# Changing a minibinder against an HI0074 family nucleotidyltransferase subunit

The target is the HI0074 family nucleotidyltransferase substrate-binding subunit from Negativicutes.

Target sequence: MIQRFEFSFELIWKCAKEHLYVQDGIDAASPKKVIRACRETGLLSEAETEQALKMVDDRNLTTHIYDEAFAASLIGRFPEYDAVMHSWLEKLK

Starting binder: YNDLDDLDDDIDVALVYALAKFIIKRIKKMKKKKKSKKGKKYKKYIKDLIKDLIKTALRVIDDILEDDDNEELRELKKLLEEAEKELD

Predicted structure:
């Protein structure tokens, strides 16, 4: 469950990184830099950008600390995160 | 019982499918642009990014296949593996 989120998010922000470099000449070296560049270039709305930045924070927490309350809260956010990632991919096409 | 359209509290398998197809499409476009005027550092950077994308996609696909055998994902996995070998 959480592992699929980790891998899927890693995959889409790296797809965005490739897009930014090829299309815009932007070399963003971190997930948050990629996400902010996507907002500035119109690939993410302001609201989607806020959600994507939360995904970075959540992904970082999953690699260091297990907490039942955190895990439940994160899984509760998956429907929104999934929708943002679908919208993001549509913009990268 | 396995309904491919039945979405639960997990990240959507359809998203993984779309991402894998997107990566394959990007690889085909990259091969078509063989005569880029960009230098060796640019070409190596893009090649390394695409390889990293393929490896990440294979991890997600393998995670799904552990729980649910899906012929279409196995075919995408094979295509990604073949594309990775061609990128040398």
């Amino acid at each position: 469950m959480i592992q699929r989120f980790e891998f899927s998010f890693e995959l889409i922000w790296k797809c965005a990184k490739e897009h930014l470099y090829v299309q815009d000449g932007i070399d963003a070296a971190s997930p948050k830099k990629v996400i902010r560049a996507c907002r500035e270039t119109g690939l993410l709305s302001e609201a989607e950008t806020e959600q994507a930045l939360k995904m970075v924070d959540d992904r970082n927490l999953t690699t260091h600390i297990y907490d039942e309350a955190f895990a439940a809260s994160l899984i509760g956010r998956f429907p929104e995160y999934d929708a943002v990632m679908h919208s993001w991919l549509e913009k990268l096409k | 019982y396995n309904d491919l359209d039945d979405l639960d509290d997990d990240i959507d398998v359809a998203l993984v499918y779309a991402l894998a197809k997107f990566i394959i499409k990007r690889i085909k476009k990259m091969k078509k642009k063989k005569k880029s005027k960009k230098g060796k550092k640019y070409k190596k950077y893009i090649k390394d990014l695409i390889k990293d994308l393929i490896k990440t996609a294979l991890r997600v696909i393998d995670d799904i296949l552990e729980d649910d055998d899906n012929e279409e994902l196995r075919e995408l996995k094979k295509l990604l593996e073949e594309a990775e070998k061609e990128l040398d």

All structures and binding changes here are computed predictions, and none has been checked by measurement.

## Asp10Thr

Asp10, in the binder's first helix, lies against the target's Met1 and forms a salt bridge with its Arg4. Replacing it with threonine is predicted to be tolerated. Thr10 only grazes target Phe78, Pro79 and Asp82, so the salt bridge seems dispensable. The starting sequence remains the working design.

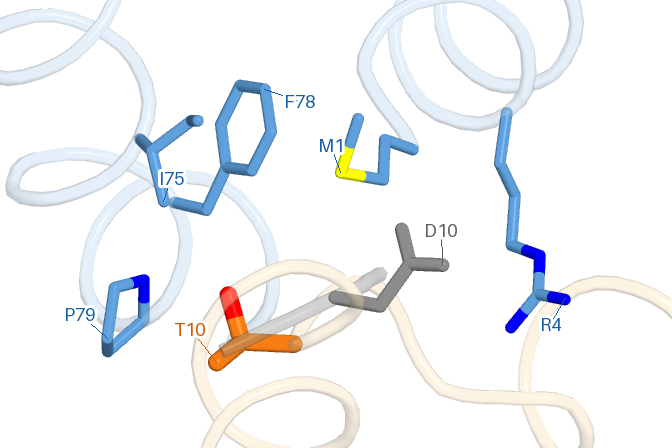
Asp10Thr near target Met1, Arg4, Phe78 and Pro79, with the old side chain in gray, the new one in orange and target residues in blue. Throughout, dashed lines are the polar contacts of just the one model drawn; a bond that most other predictions lack is treated as absent in the text.

## Arg26Phe/Leu49Met

Arg26, in the binder's second helix, pairs with the target's Glu18, while Leu49, in the third, rests against target Lys17 and Glu18. Predicted binding is weaker, and the mutant is dropped. Both new side chains touch Glu18, but the salt bridge is gone, as is a hydrogen bond from binder Tyr45 to target Asp27. An aromatic ring may sit poorly beside the glutamate, though either change could be responsible.

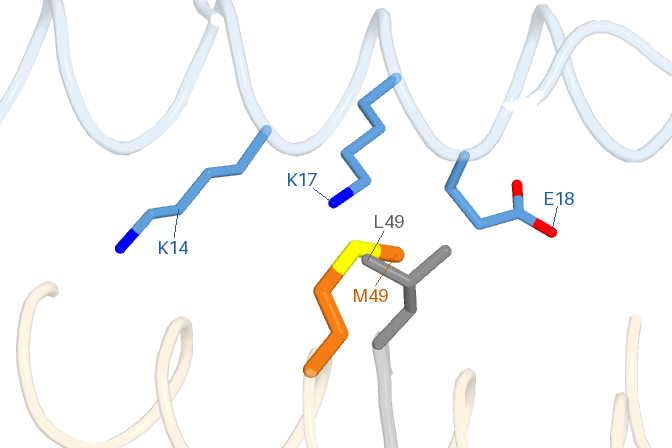
Leu49Met with target Lys14, Lys17 and Glu18.

## Asp12Gln/Asp67Ala

The binder's loop residue Asp12 hydrogen-bonds to target His86 and, through the backbone, to target Asp82, whose negative charge it shares. Binder Asp67 has no lasting contact. The mutant comes out level in the prediction and is not kept. Gln12 meets target Arg4 and Ala67 brushes it, while binder Asp10 and Ile11 lose their polar links to that arginine. Any relief from charge repulsion may be offset by the lost bonds.

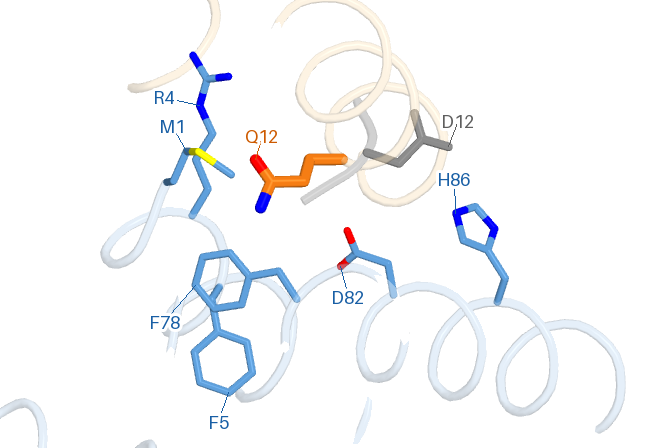
Asp12Gln among target Arg4, Phe78, Asp82 and His86.

## Ile11Val

In the same loop, Ile11 nestles among the target's Arg4, Phe5, Phe78, Asp82 and Met85, with a backbone hydrogen bond to Arg4. Valine leaves predicted binding about the same, so isoleucine stays. Val11 retains only Phe5, while binder Asp67 gains a salt bridge to target Arg4. A slightly smaller branched side chain apparently suffices.

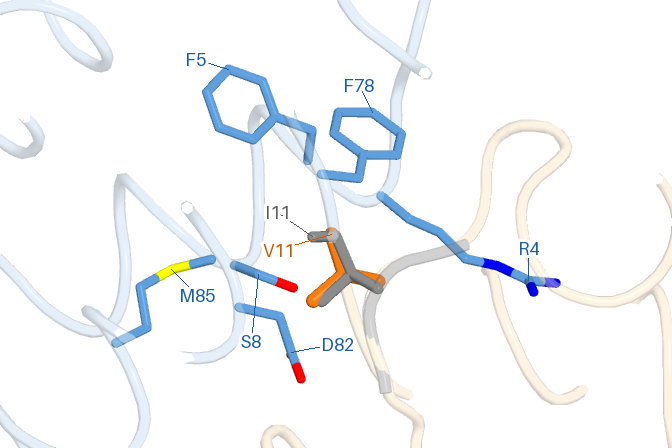
Ile11Val with target Arg4, Phe5, Phe78 and Met85.

## Ala14Lys/Leu15Glu

Early in the binder's second helix, Ala14 skims target His86, and Leu15 covers target Met85 and His86. This pair is expected to hurt binding and is discarded. Lys14 finds no stable partner, while Glu15 loses Met85 and sits near target Asp82. Trading a hydrophobic contact for like-charge repulsion is a plausible cause, although the changes are not separated.

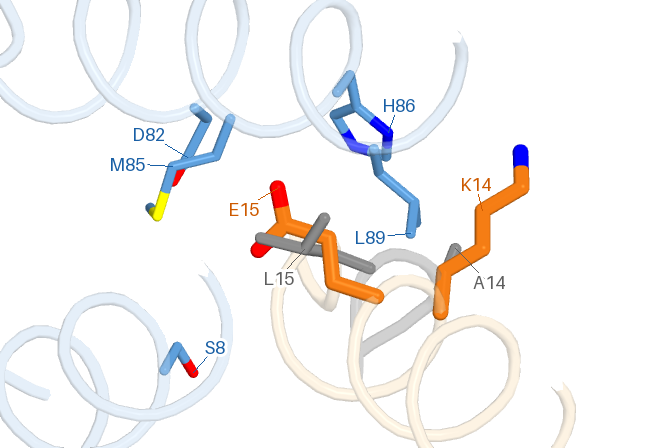
Ala14Lys/Leu15Glu near target Asp82, Met85 and His86.

## Tyr45Lys/Leu49Met

On the binder's third helix, Tyr45 leans on target Tyr21 and hydrogen-bonds to target Asp27. Leu49 contacts target Lys17 and Glu18. Together the changes are predicted to boost binding, and this mutant becomes the working design.

Lys45 keeps Tyr21 and forms a salt bridge with Asp27, while Met49 adds Tyr21 to the leucine's contacts. Lysine probably fits because its hydrocarbon stem can lie along a ring while its tip reaches an acid. The gain belongs to the pair, however.

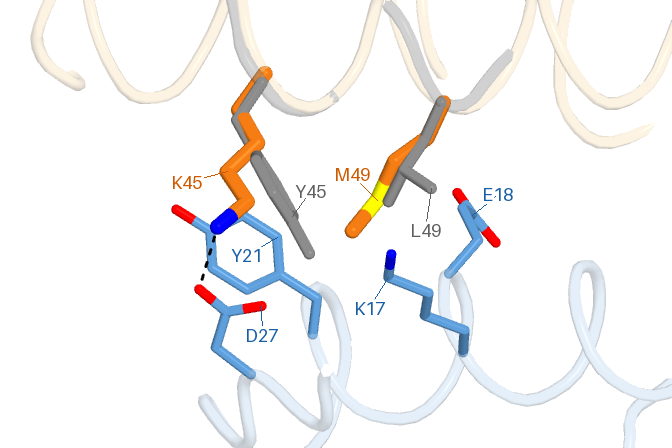
Tyr45Lys/Leu49Met with target Lys17, Glu18, Tyr21 and Asp27.

## Ile46Val

One residue along, binder Ile46 sits against the target's Tyr21 and Val22. The prediction barely moves with valine, and the change is not adopted. Val46 reaches the same partners, suggesting that isoleucine's extra carbon contributes little.

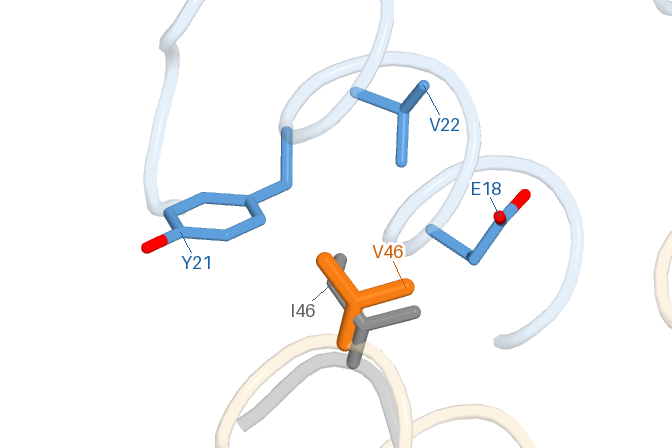
Ile46Val beside target Glu18, Tyr21 and Val22.

## Val60Met

Farther down the binder's third helix, Val60 touches the target's Phe7. Methionine is expected neither to help nor to hurt, so valine remains. Met60 extends to target Leu11, but binder Ile23 loses that same residue. The longer side chain may simply take over an existing contact.

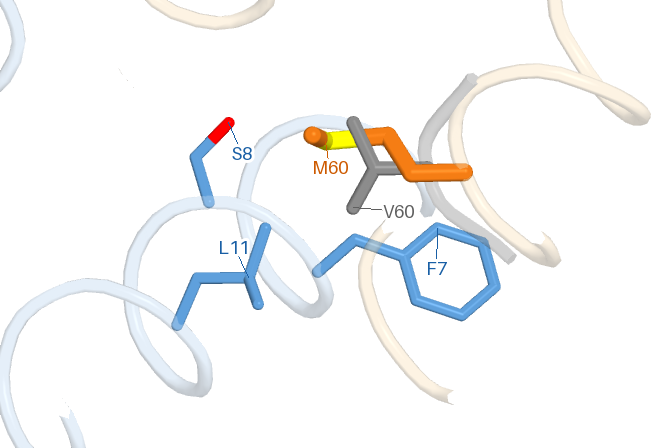
Val60Met with target Phe7, Ser8 and Leu11.

## Ile11Arg/Leu19Glu

Binder Ile11 occupies the patch around target Phe5, Phe78 and Met85, and binder Leu19 meets target Leu11, Ile12 and Leu89. The mutant comes out behind in the prediction and is set aside. Arg11 makes a salt bridge with target Asp82 but leaves the hydrophobic patch, and Glu19 loses Ile12 while remaining between the leucines. Charges are probably costly at such greasy sites, though the blame cannot be divided.

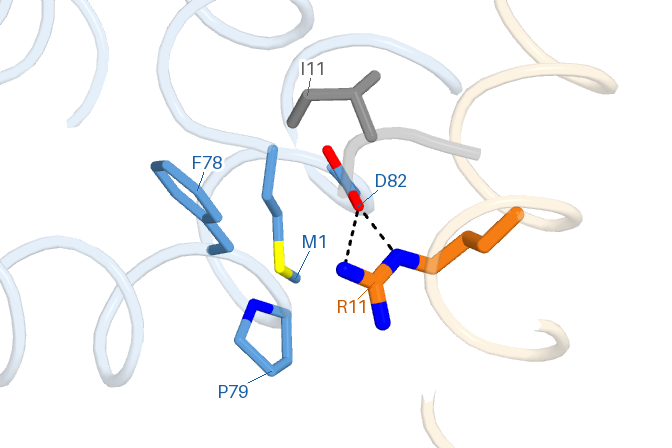
Ile11Arg near target Met1, Phe78 and Asp82, with the old binder laid onto the new pose.

## Asp9Trp/Arg26Tyr

Binder Asp9 touches the target's Met1, and binder Arg26 holds its salt bridge to target Glu18. These changes are predicted to diminish binding, so neither is kept. Trp9 spreads over target Met1, Arg4 and Phe78, while Tyr26 hydrogen-bonds to Glu18 and reaches target Val22. However, binder Phe22, Ile23 and Ile50 lose contact with target Leu89, Leu11 and Glu18, respectively. One or both bulky rings may disturb the surrounding fit.

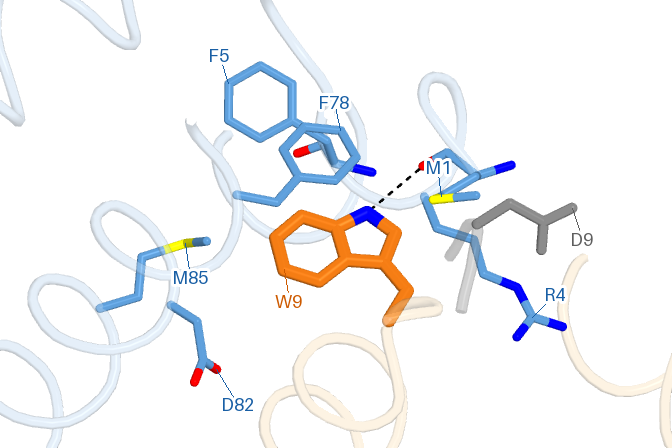
Asp9Trp near target Met1, Arg4 and Phe78, with the old binder laid onto the new pose.

## Lys45Phe

The working design's Lys45 lies along target Tyr21 and pairs with target Asp27. With phenylalanine, predicted binding is weaker, and lysine stays. Phe45 keeps the Tyr21 contact but offers the aspartate nothing. Since this is the only change, it supports the idea that position 45 benefits from a partner for Asp27.

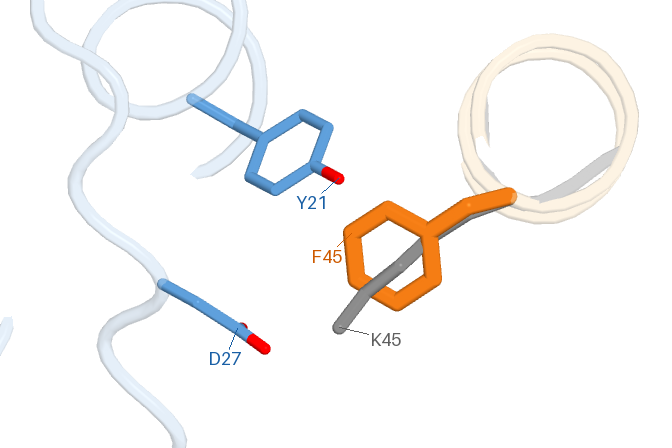
Lys45Phe with target Tyr21 and Asp27.

## Tyr42Phe/Met49Trp

Binder Tyr42 and Met49 both touch the target's Tyr21, with Met49 also meeting its Lys17 and Glu18. The combination is predicted to be damaging and is dropped. Both replacements keep those partners, and binder Ile50 loses Glu18. Tryptophan might crowd the site, but the contacts offer no clear explanation.

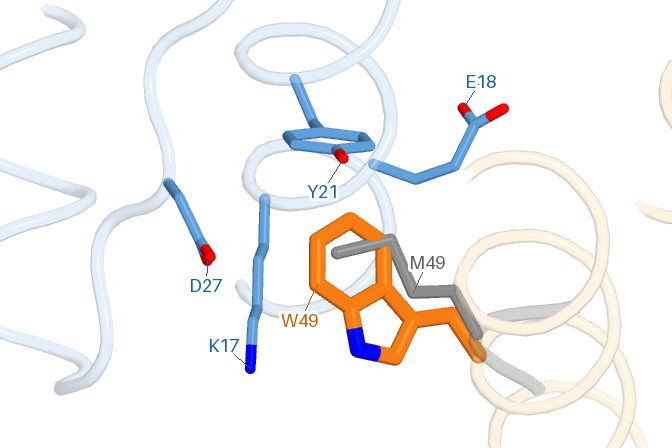
Met49Trp among target Lys17, Glu18, Tyr21 and Asp27.

## Asp12Phe

Back in the binder's loop, Asp12 makes a backbone hydrogen bond to target Asp82, with their negative charges close together. Phenylalanine is predicted to be advantageous, and the mutant becomes the working design.

Phe12 settles among target Arg4, Phe5, Ser8, Phe78, Asp82 and Met85. Binder Ile11 now touches target Met1, and binder Leu53 gains target Glu18. Glutamine also removed the charge, in Asp12Gln/Asp67Ala, without a predicted gain. The benefit therefore probably comes from filling a largely hydrophobic pocket with a ring.

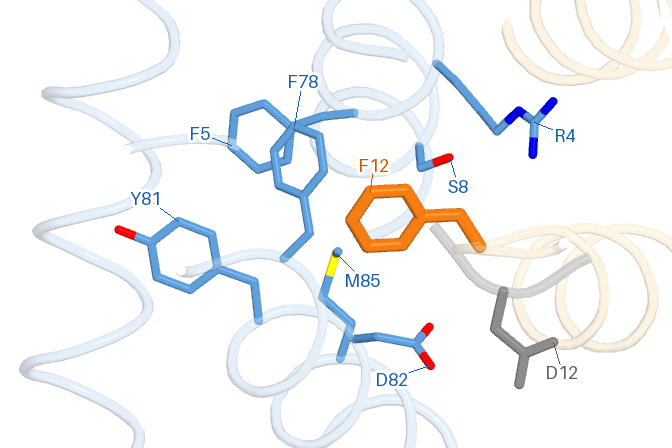
Asp12Phe with target Arg4, Phe5, Ser8, Phe78, Asp82 and Met85.

## Lys33Phe

Lys33 sits in the loop between the binder's second and third helices, without a persistent target contact. Predicted binding is essentially unchanged, and the mutant is not kept. Phe33 finds no partner either, so the position likely lies outside the interface.

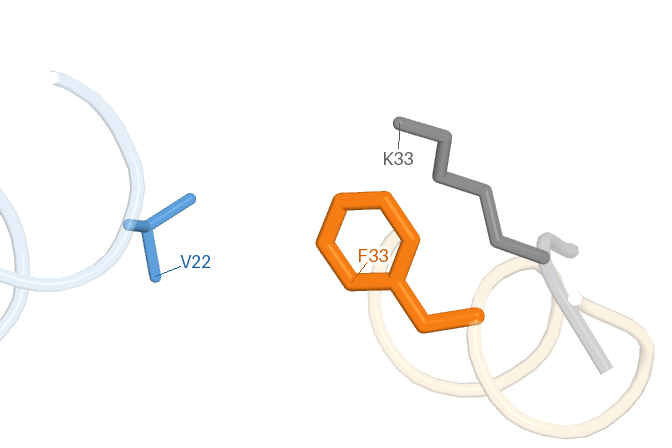
Lys33Phe and target Val22.

## Thr56Ile/Ile64Val

In the binder's third helix, Thr56 contacts target Glu10 and Leu11, and Ile64 contacts target Arg4. The pair is predicted to be tolerated, leaving the working design as it is. Ile56 adds target Phe7 and Lys14, and Val64 retains Arg4. Binder Asp52 meanwhile stops resting against Lys14, so the contacts may be mostly redistributed.

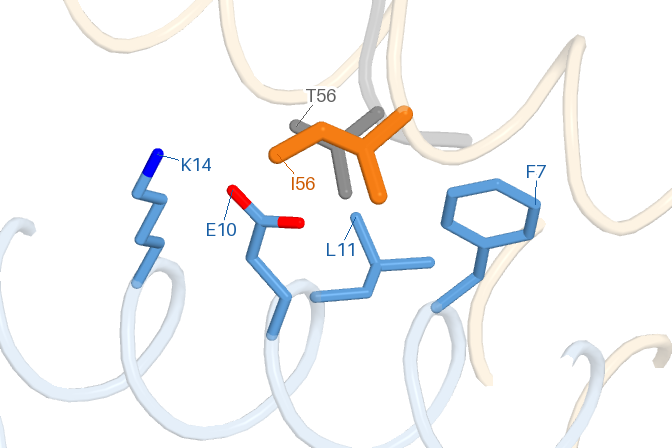
Thr56Ile with target Phe7, Glu10, Leu11 and Lys14.

## Ile11Ala

Binder Ile11 now lies against target Met1, Phe78 and Asp82, still with its backbone hydrogen bond to target Arg4. Alanine is expected to hurt binding, so isoleucine is retained. Ala11 only brushes Asp82 and target His86, and neighboring Phe12 loses target Ser8. Valine was tolerated in an earlier working design, but a methyl group is probably too small to seat this loop.

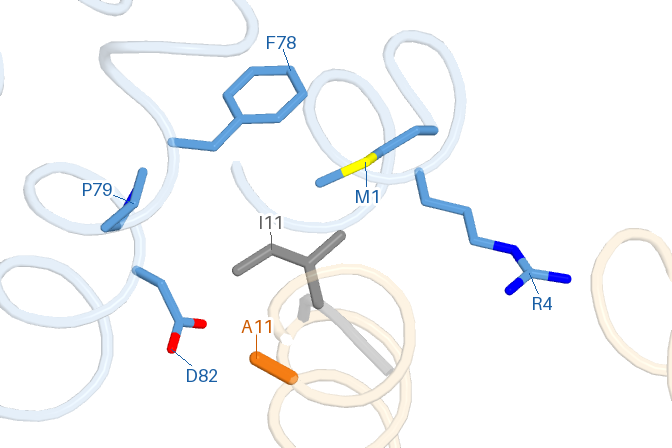
Ile11Ala near target Met1, Arg4, Phe78 and Asp82.

## Arg26Ala/Thr56Ile

Binder Arg26 rests on target Glu18 and forms a salt bridge with it, while binder Thr56 touches target Glu10 and Leu11. The prediction puts this mutant about even, and it is not carried forward. Ala26 has no stable contact, and Ile56 adds target Lys14. Unless isoleucine compensates, the salt bridge matters little, so its loss alone is a doubtful explanation for the weaker predictions with rings at position 26.

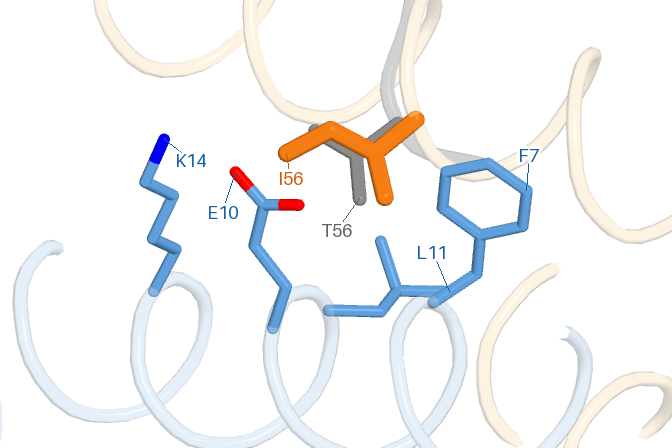
Thr56Ile beside target Phe7, Glu10, Leu11 and Lys14.

## Tyr42Trp

Binder Tyr42 leans against the target's Tyr21. Tryptophan makes no real difference to predicted binding, and tyrosine stays. Trp42 also reaches target Val22, so this site appears to have room for a larger ring without rewarding it.

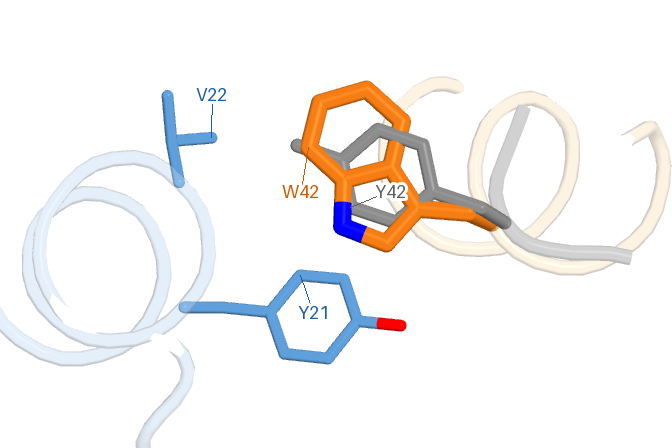
Tyr42Trp with target Tyr21 and Val22.

## Leu19Met

Leu19, in the binder's second helix, sits among target Leu11, Ile12 and Leu89. Methionine is predicted to be tolerated but is not adopted. It keeps those contacts and adds target Ser8, suggesting that either hydrophobic side chain serves.

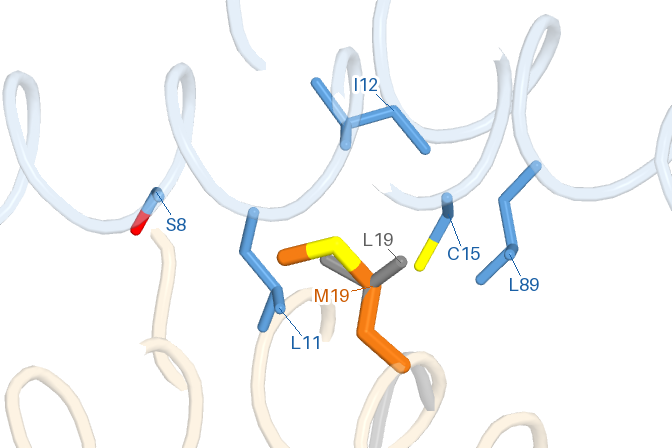
Leu19Met among target Ser8, Leu11, Ile12 and Leu89.

## The final design

The best design overall carries Asp12Phe/Tyr45Lys/Leu49Met. Its predicted binding is far stronger than that of the starting binder, and its interface is modelled with confidence.

Final binder: YNDLDDLDDDIFVALVYALAKFIIKRIKKMKKKKKSKKGKKYKKKIKDMIKDLIKTALRVIDDILEDDDNEELRELKKLLEEAEKELD

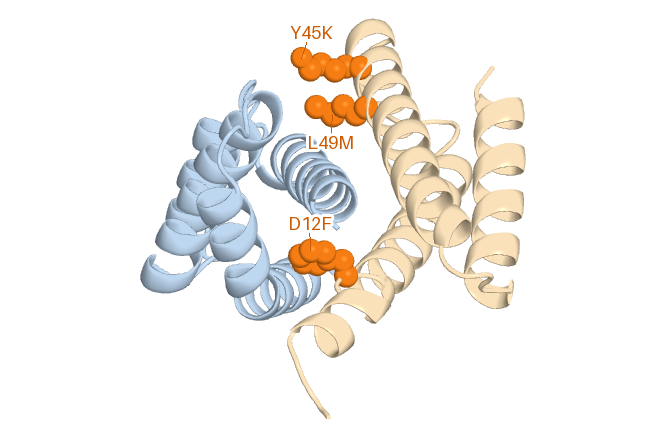
The whole final complex, with the target in pale blue, the binder in pale orange and side chains that differ from the start as orange spheres.

## What this target wants

The predictions favor a hydrophobic binder loop against the target patch around Phe5, Phe78 and Met85. Binder position 12 does best with phenylalanine, and position 11 with a branched side chain larger than alanine. Along the second helix, they favor keeping Leu15 against target Met85 and His86, and leucine or methionine at 19 against target Leu11, Ile12 and Leu89. Binder Phe22, Ile23, Leu53 and Ala57 extend this nonpolar face, though they were never varied.

On the third helix, the predictions favor Lys45, which spans target Tyr21 and Asp27, together with Met49. Binder positions 42, 46, 56, 60 and 64 accept the nonpolar alternatives tried in the level mutants, while the salt bridges from Asp10 and Arg26 appear optional.

They disfavor alanine at binder position 11 and phenylalanine at 45. Charges at 11, 15 or 19 and rings at 9, 26 or 49 also look worth avoiding, although that evidence comes only from paired changes.